# An antibody Fv against a DUF2283 protein

The target is a DUF2283 domain-containing protein from Methanosarcinaceae. The binding site lies mainly on its β-strands, where nonpolar side chains sit among charged ones.

Target sequence: MVQKVISRKGDTSDYDMENDSFFAYSSKMKYKSSIDINGIILDVAEDNSIMGVEILDVSNRLGVSKFDMKNYKSLEMTVDISENVIEVEITFGILKRNRPIPHVVAATALNSMHLPEGSGSLAVVA

Starting Fv: VH: QVQLVQSGAEVKKPGASVKVSCKASGYTYPSDMIHWVRQAPGQGLEWMGRINLAADFAKYAPRLQDRVTMTRDTSTSTVYMELSSLRSEDTAVYYCARSDPENPFAIAYWGQGTTVTVSS VL: DVVMTQSPLSLPVTLGQPASISCKSSQSLESEDGWINLNWFQQRPGQSPRRLIYEVSIRSSGVPDRFSGSGSGTDFTLKISRVEAEDVGVYYCMQALQGLATFGQGTRLEIK

Here is the predicted structure of the unmutated complex.
Amino acid sequence: MVQKVISRKGDTSDYDMENDSFFAYSSKMKYKSSIDINGIILDVAEDNSIMGVEILDVSNRLGVSKFDMKNYKSLEMTVDISENVIEVEITFGILKRNRPIPHVVAATALNSMHLPEGSGSLAVVA
Amino acid sequence: QVQLVQSGAEVKKPGASVKVSCKASGYTYPSDMIHWVRQAPGQGLEWMGRINLAADFAKYAPRLQDRVTMTRDTSTSTVYMELSSLRSEDTAVYYCARSDPENPFAIAYWGQGTTVTVSS
Amino acid sequence: DVVMTQSPLSLPVTLGQPASISCKSSQSLESEDGWINLNWFQQRPGQSPRRLIYEVSIRSSGVPDRFSGSGSGTDFTLKISRVEAEDVGVYYCMQALQGLATFGQGTRLEIK
Repeated sequence: MVQKVISRKGDTSDYDMENDSFFAYSSKMKYKSSIDINGIILDVAEDNSIMGVEILDVSNRLGVSKFDMKNYKSLEMTVDISENVIEVEITFGILKRNRPIPHVVAATALNSMHLPEGSGSLAVVA
Repeated sequence: QVQLVQSGAEVKKPGASVKVSCKASGYTYPSDMIHWVRQAPGQGLEWMGRINLAADFAKYAPRLQDRVTMTRDTSTSTVYMELSSLRSEDTAVYYCARSDPENPFAIAYWGQGTTVTVSS
Repeated sequence: DVVMTQSPLSLPVTLGQPASISCKSSQSLESEDGWINLNWFQQRPGQSPRRLIYEVSIRSSGVPDRFSGSGSGTDFTLKISRVEAEDVGVYYCMQALQGLATFGQGTRLEIK
């Protein structure tokens, strides 16, 4: 059966314009390992929950400029883990004319680490 | 100009499946989504799920997730909603609806509806 | 699960008079950055729904200014300042917190 949903509030985030990468974490969890979901890197804690994310080539994946990425205000990530598949969807709020406009990136991959089934979320406000 | 054109009405028997198509015209947005919403006779609107036109996954309403599948064909700009193990209470008008260009989770444009009748 | 509760479910109104429809959510609809994805739709008899209001208070193109939306947190309102005959239909609120949407039950507006 699906395990319980775990929601986390992240306390650290940054956009690296030079490398076009974004990261966000909940620093209160103990890191265990990472899994690459097609350029969305999920950080797994010792209790097998998702504690962080790094997104490579993030401006291109969102269809925005690197300068637009510097205007991010928020991130909301959801992760759904089944026996065979991990699905991740990330919504960035990016300011345009002083309104946070949502932009979405998503990816799927095999559950090769055999993470427990369930759902998780991570939210960060910049 | 955004238009959504759905496939025609269907009559099905209990236990069968139905697959409704929705062709999206107009400009493609970076975060395009198609939502599916149904309405049983004399009843209100029920959200069924959504599919991102740019990615290979969908999100479904929890009550339907075991029976509904949404897919896309990027070459024809068409999305499909398939509902399996049909019951008489699945008789409804099925709408596809396209997201707002500035908000992928907001529904802005609606298709014409597809009537699905489930009867023995 | 976010539950949206509308009141009243039936709203008879005299032509030219104001109407007010309430929509309440089971939890706050504010995202962490203060954004609220609360929408209002109108469905005239025999027609597909159409969007009236998005993001609580922004009117869609072509919607008369007699329609207005307001609210925050869990309490939202659609107002029609002067009801016209063409306003007959069913009105729905919808939330989409974290991209999982739910509708209110609908409010049937009738001319009495």

HC and LC mark the binder's heavy and light chains, numbered sequentially rather than by an antibody scheme. Each candidate is made from, and compared with, the best design so far, called the parent. All structures and binding effects here are computed, not measured.

## The heavy-chain loops around target Val104

The first candidate changes HC proline 104 to leucine in CDR-H3. The proline rests against target Pro102 and Val104. With leucine installed, the Fv is predicted to be a far inferior binder. It cannot be placed reliably on the target, so its contacts are unknown. Proline's compact ring restricts the backbone and may hold this loop in a shape that fits.

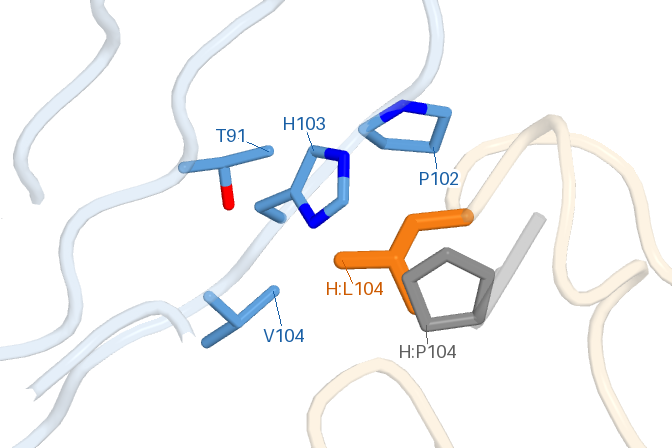
HC proline 104 (gray) to leucine (orange), with target Thr91, Pro102, His103 and Val104 in blue. Here and below, any dashes link polar atoms that lie close in one sampled model; only those that persist from model to model count as bonds in the text.

In CDR-H1, the next mutation is HC methionine 33 to threonine. The methionine also lies against target Val104. Compared with the parent, predicted binding is worse. The binding geometry is uncertain, but a short, branched threonine may fail to reach the valine.

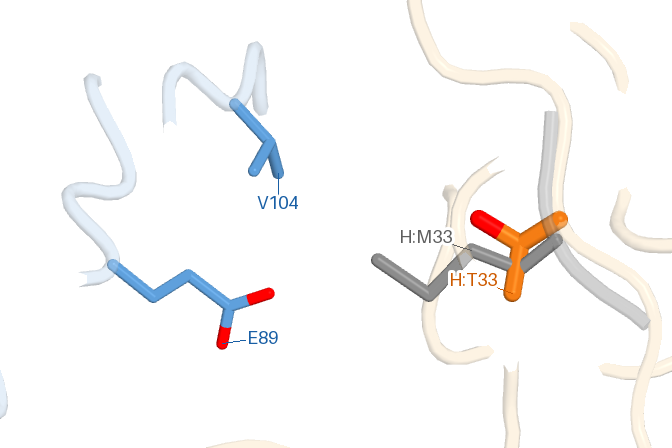
HC methionine 33 to threonine, with target Glu89 and Val104.

Now consider HC asparagine 52 to leucine in CDR-H2, where the asparagine only grazes target Val104. Under this mutation, the modelled interface becomes much stronger. Leucine nestles against target Val104 and Val105, and its hydrocarbon side chain probably suits these valines better than a polar amide does. This candidate becomes the parent.

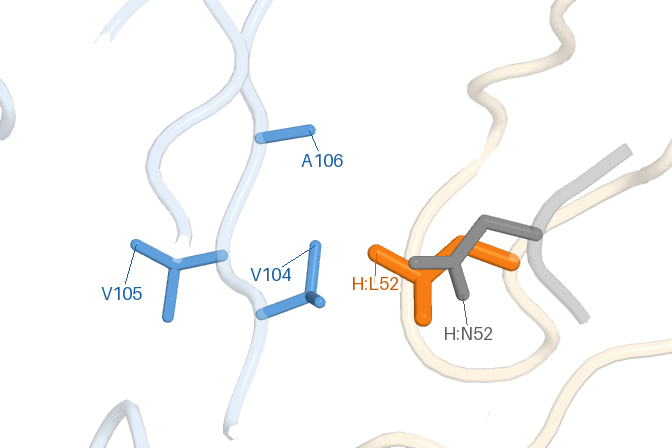
HC asparagine 52 to leucine, with target Val104, Val105 and Ala106.

Changing HC glutamate 102 to arginine reverses the charge of a CDR-H3 residue that forms a salt bridge with target Arg99. The model suggests that this hinders recognition of the target. The new arginine merely brushes target Ile101 and Pro102, and several contacts shift elsewhere. The likely cost is trading an attractive charge pair for two nearby positive charges.

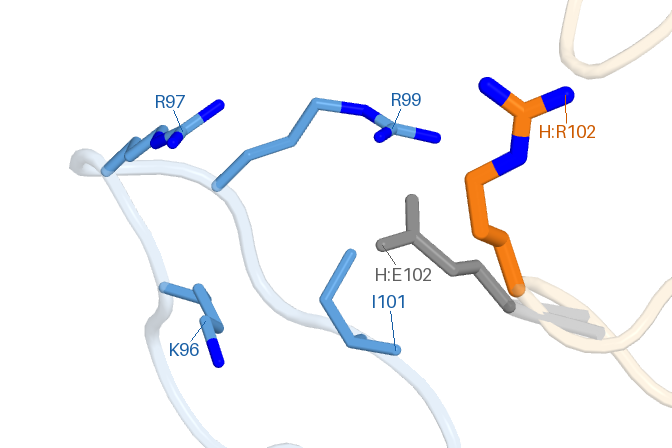
HC glutamate 102 to arginine, with target Lys96, Arg97, Arg99 and Ile101.

Another candidate changes HC proline 104 to valine, replacing the ring that meets target Pro102 and Val104. By the model's account, this likely diminishes binding. The valine touches only target Pro102, which neighbouring HC Asn103 no longer contacts. Together with the leucine result, this suggests that nonpolar character cannot stand in for proline's shape.

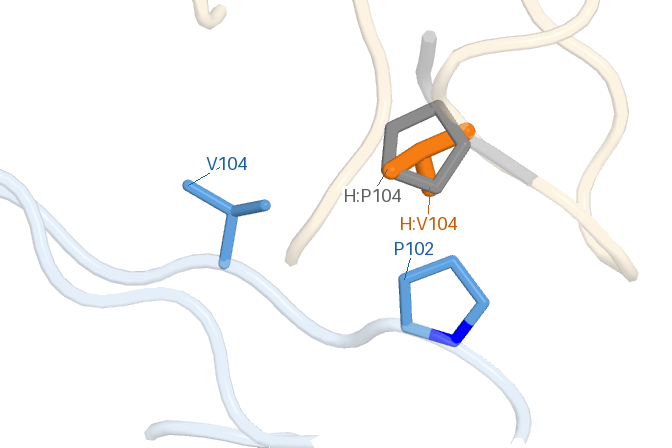
HC proline 104 to valine, with target Pro102 and Val104.

Back in CDR-H1, HC methionine 33 to tyrosine puts an aromatic ring where a flexible chain touches target Val104. The resulting Fv is expected to be a much poorer binder. Tyrosine keeps the valine contact and adds a hydrogen bond to target Glu89, so the contacts alone do not explain the loss. A rigid ring may be hard to accommodate here.

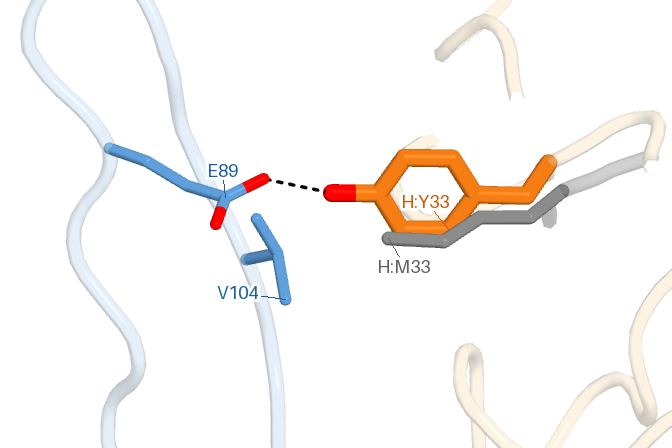
HC methionine 33 to tyrosine, with target Glu89 and Val104.

The next candidate pairs HC methionine 33 to phenylalanine with HC alanine 106 to serine. The methionine contacts target Val104, while the alanine, in CDR-H3, has no lasting contact with the target. Relative to the parent, computed binding is far worse. Phenylalanine still meets the valine, and serine finds no stable partner. Neither mutation is isolated, but the threonine and tyrosine results fit a preference for a long, flexible side chain at HC position 33.

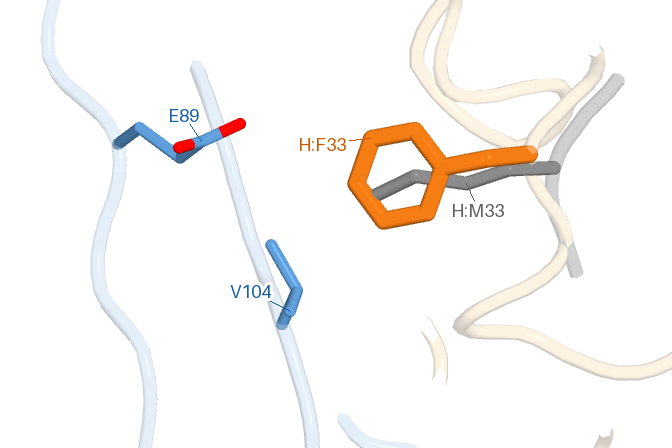
HC methionine 33 to phenylalanine, with target Glu89 and Val104.

## CDR-H2 and CDR-H3 along the target strand

Next, HC alanine 55 to aspartate in CDR-H2 is combined with HC alanine 106 to serine. HC Ala55 just reaches target Ala106, and HC Ala106 has no steady partner on the target. With both mutations, the predicted interface becomes stronger. Aspartate sits against target Ala106 and hydrogen-bonds to its backbone. Among other shifts, HC Phe57 gains contact with target Ala107, and the HC Lys59 salt bridge moves from target Asp80 to Glu89. Serine makes no persistent target contact, so aspartate is the more plausible contributor, though their effects are not separated. Both mutations pass into the new parent.

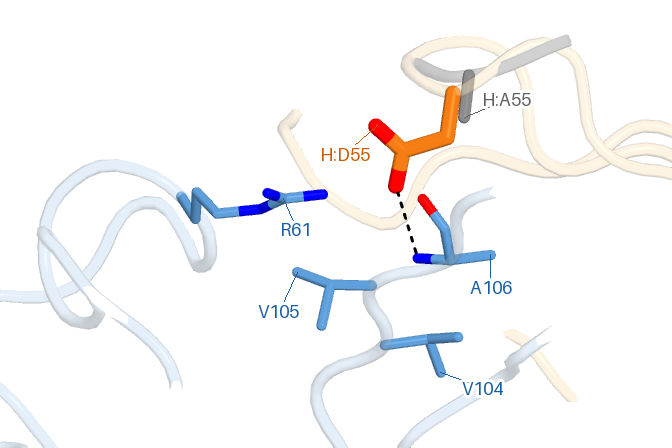
HC alanine 55 to aspartate, with target Arg61, Val104, Val105 and Ala106.

From that parent, HC aspartate 55 to proline replaces the residue bonded to the backbone of target Ala106. The model indicates poorer recognition. Proline only skims that alanine, and HC Leu52 loses target Val105. The missing hydrogen bond may have helped position the loop.

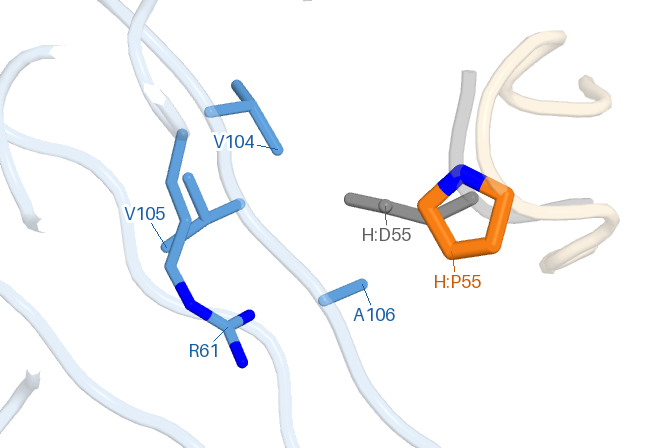
HC aspartate 55 to proline, with target Arg61, Val104, Val105 and Ala106.

HC aspartate 55 to glycine alters the same contact with target Ala106. According to the prediction, this likely diminishes binding sharply. Glycine holds no target contact, HC Leu52 loses target Val105, and HC Phe57 loses target Val88 and Ala107. Since both rigid proline and flexible glycine fall short, aspartate's side chain probably anchors CDR-H2 and helps its neighbours pack.

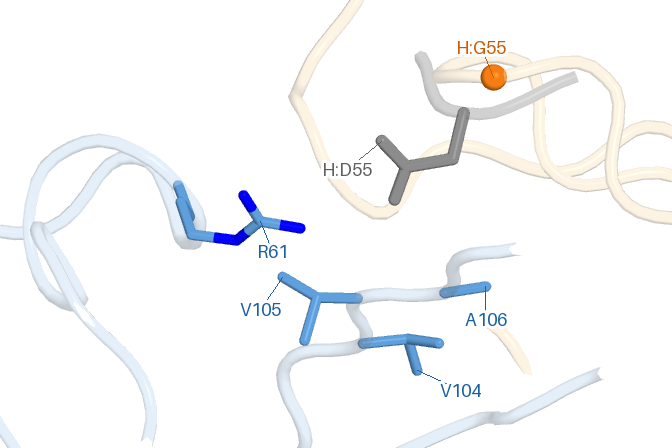
HC aspartate 55 to glycine, with target Arg61, Val104, Val105 and Ala106.

In CDR-H3, HC glutamate 102 to aspartate accompanies HC proline 104 to glutamine. In this parent, the glutamate lightly touches target Lys96, Arg97, Ile101 and Pro102, while the proline lies on target Pro102 and Val104. With the pair installed, the Fv is predicted to bind far less well. Aspartate grazes only target Ile101. Glutamine contacts target Val104 and hydrogen-bonds to its backbone, but HC Ser31 loses its own bond to that residue. Removing proline is a plausible cause, given the earlier substitutions, although the shorter acid may contribute.

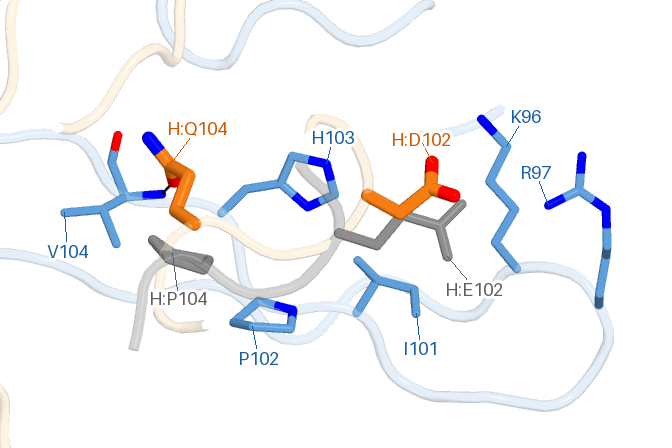
HC proline 104 to glutamine and HC glutamate 102 to aspartate, with target Lys96, Arg97 and Ile101 through Val104.

## CDR-L1 and CDR-H2 across the site

In CDR-L1, LC tryptophan 35 to phenylalanine changes a ring that covers target Pro100, Ile101 and Pro102. Against the parent, predicted binding is about equivalent. Phenylalanine retains only the Pro102 contact, which suggests that an aromatic face on this proline supplies most of what the position offers. The parent keeps tryptophan.

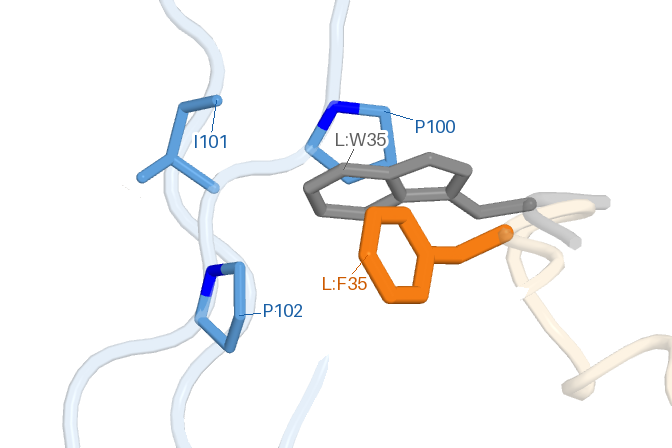
LC tryptophan 35 to phenylalanine, with target Pro100, Ile101 and Pro102.

A CDR-H2 candidate combines HC leucine 52 to tyrosine with HC aspartate 55 to lysine. The leucine touches target Val104 and Val105, and the aspartate bonds to the backbone of target Ala106. Under these mutations, the computed interface becomes much weaker. No dependable arrangement of the complex emerges. Tyrosine may crowd the valines, and lysine's charged side chain cannot accept a hydrogen bond, but either mutation or both could be responsible.

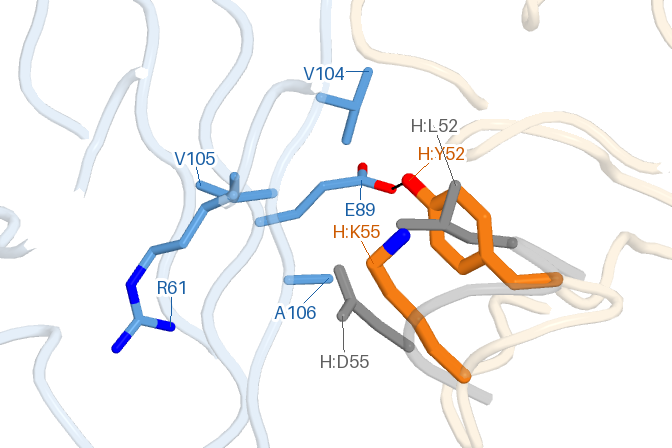
HC leucine 52 to tyrosine and HC aspartate 55 to lysine, with target Arg61, Glu89 and Val104 through Ala106.

Returning to CDR-L1, consider LC aspartate 33 to threonine. The aspartate touches target Lys73 and Pro100, with a backbone hydrogen bond to Lys73 and a further hydrogen bond to target Ser74. The model suggests that threonine enhances recognition. It lies against target Ser74, Glu76, Ala123 and Val125, making backbone and side-chain hydrogen bonds with Glu76. LC Ser31 and Glu32 also gain bonds to target Glu76, although LC Glu32 gives up a salt bridge to target Lys9. Removing a negative charge probably lets the loop settle beside this acidic target residue. The mutation is kept.

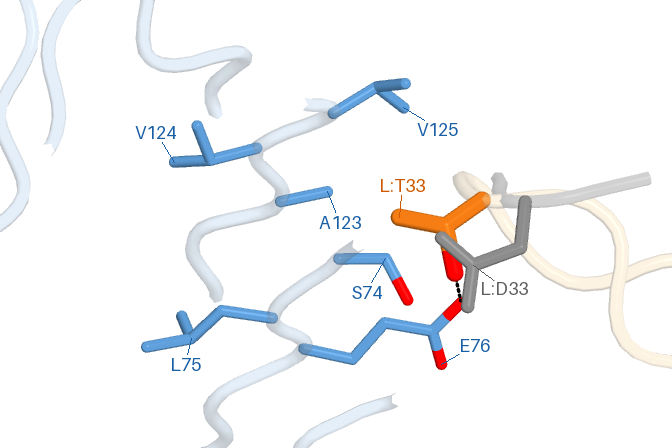
LC aspartate 33 to threonine, with the old binder overlaid on the new pose beside target Ser74, Glu76, Ala123 and Val125.

## The whole interface

The best design carries HC asparagine 52 to leucine, HC alanine 55 to aspartate, HC alanine 106 to serine and LC aspartate 33 to threonine. It is predicted to bind far better than the starting Fv, and its interface is modelled with confidence.

Final Fv: VH: QVQLVQSGAEVKKPGASVKVSCKASGYTYPSDMIHWVRQAPGQGLEWMGRILLADDFAKYAPRLQDRVTMTRDTSTSTVYMELSSLRSEDTAVYYCARSDPENPFSIAYWGQGTTVTVSS VL: DVVMTQSPLSLPVTLGQPASISCKSSQSLESETGWINLNWFQQRPGQSPRRLIYEVSIRSSGVPDRFSGSGSGTDFTLKISRVEAEDVGVYYCMQALQGLATFGQGTRLEIK

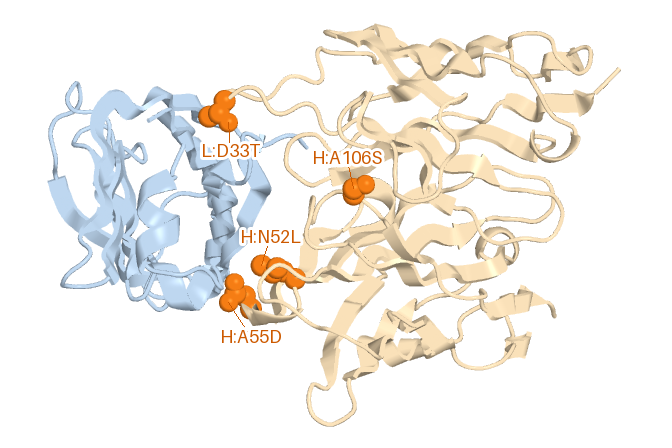
The final complex, with the target pale blue, the binder pale orange and side chains that differ from the start as orange spheres.

The predictions favor closely fitted nonpolar side chains around target Val104: flexible HC Met33, aliphatic HC Leu52 and rigid HC Pro104. HC Phe57 and Phe105 extend this packing, though neither is varied. Against target Pro102, LC position 35 accepts either tryptophan or phenylalanine.

Around that core, they favor matched polar groups: aspartate at HC position 55 to bond with the backbone of target Ala106, glutamate at HC position 102 near target Arg99, and neutral threonine at LC position 33 beside target Glu76. They argue against threonine or aromatic rings at HC position 33, proline or glycine at HC position 55, arginine at HC position 102, and replacing HC Pro104. An added hydrogen bond within the core is no guarantee of better predicted binding, and fit appears to matter more.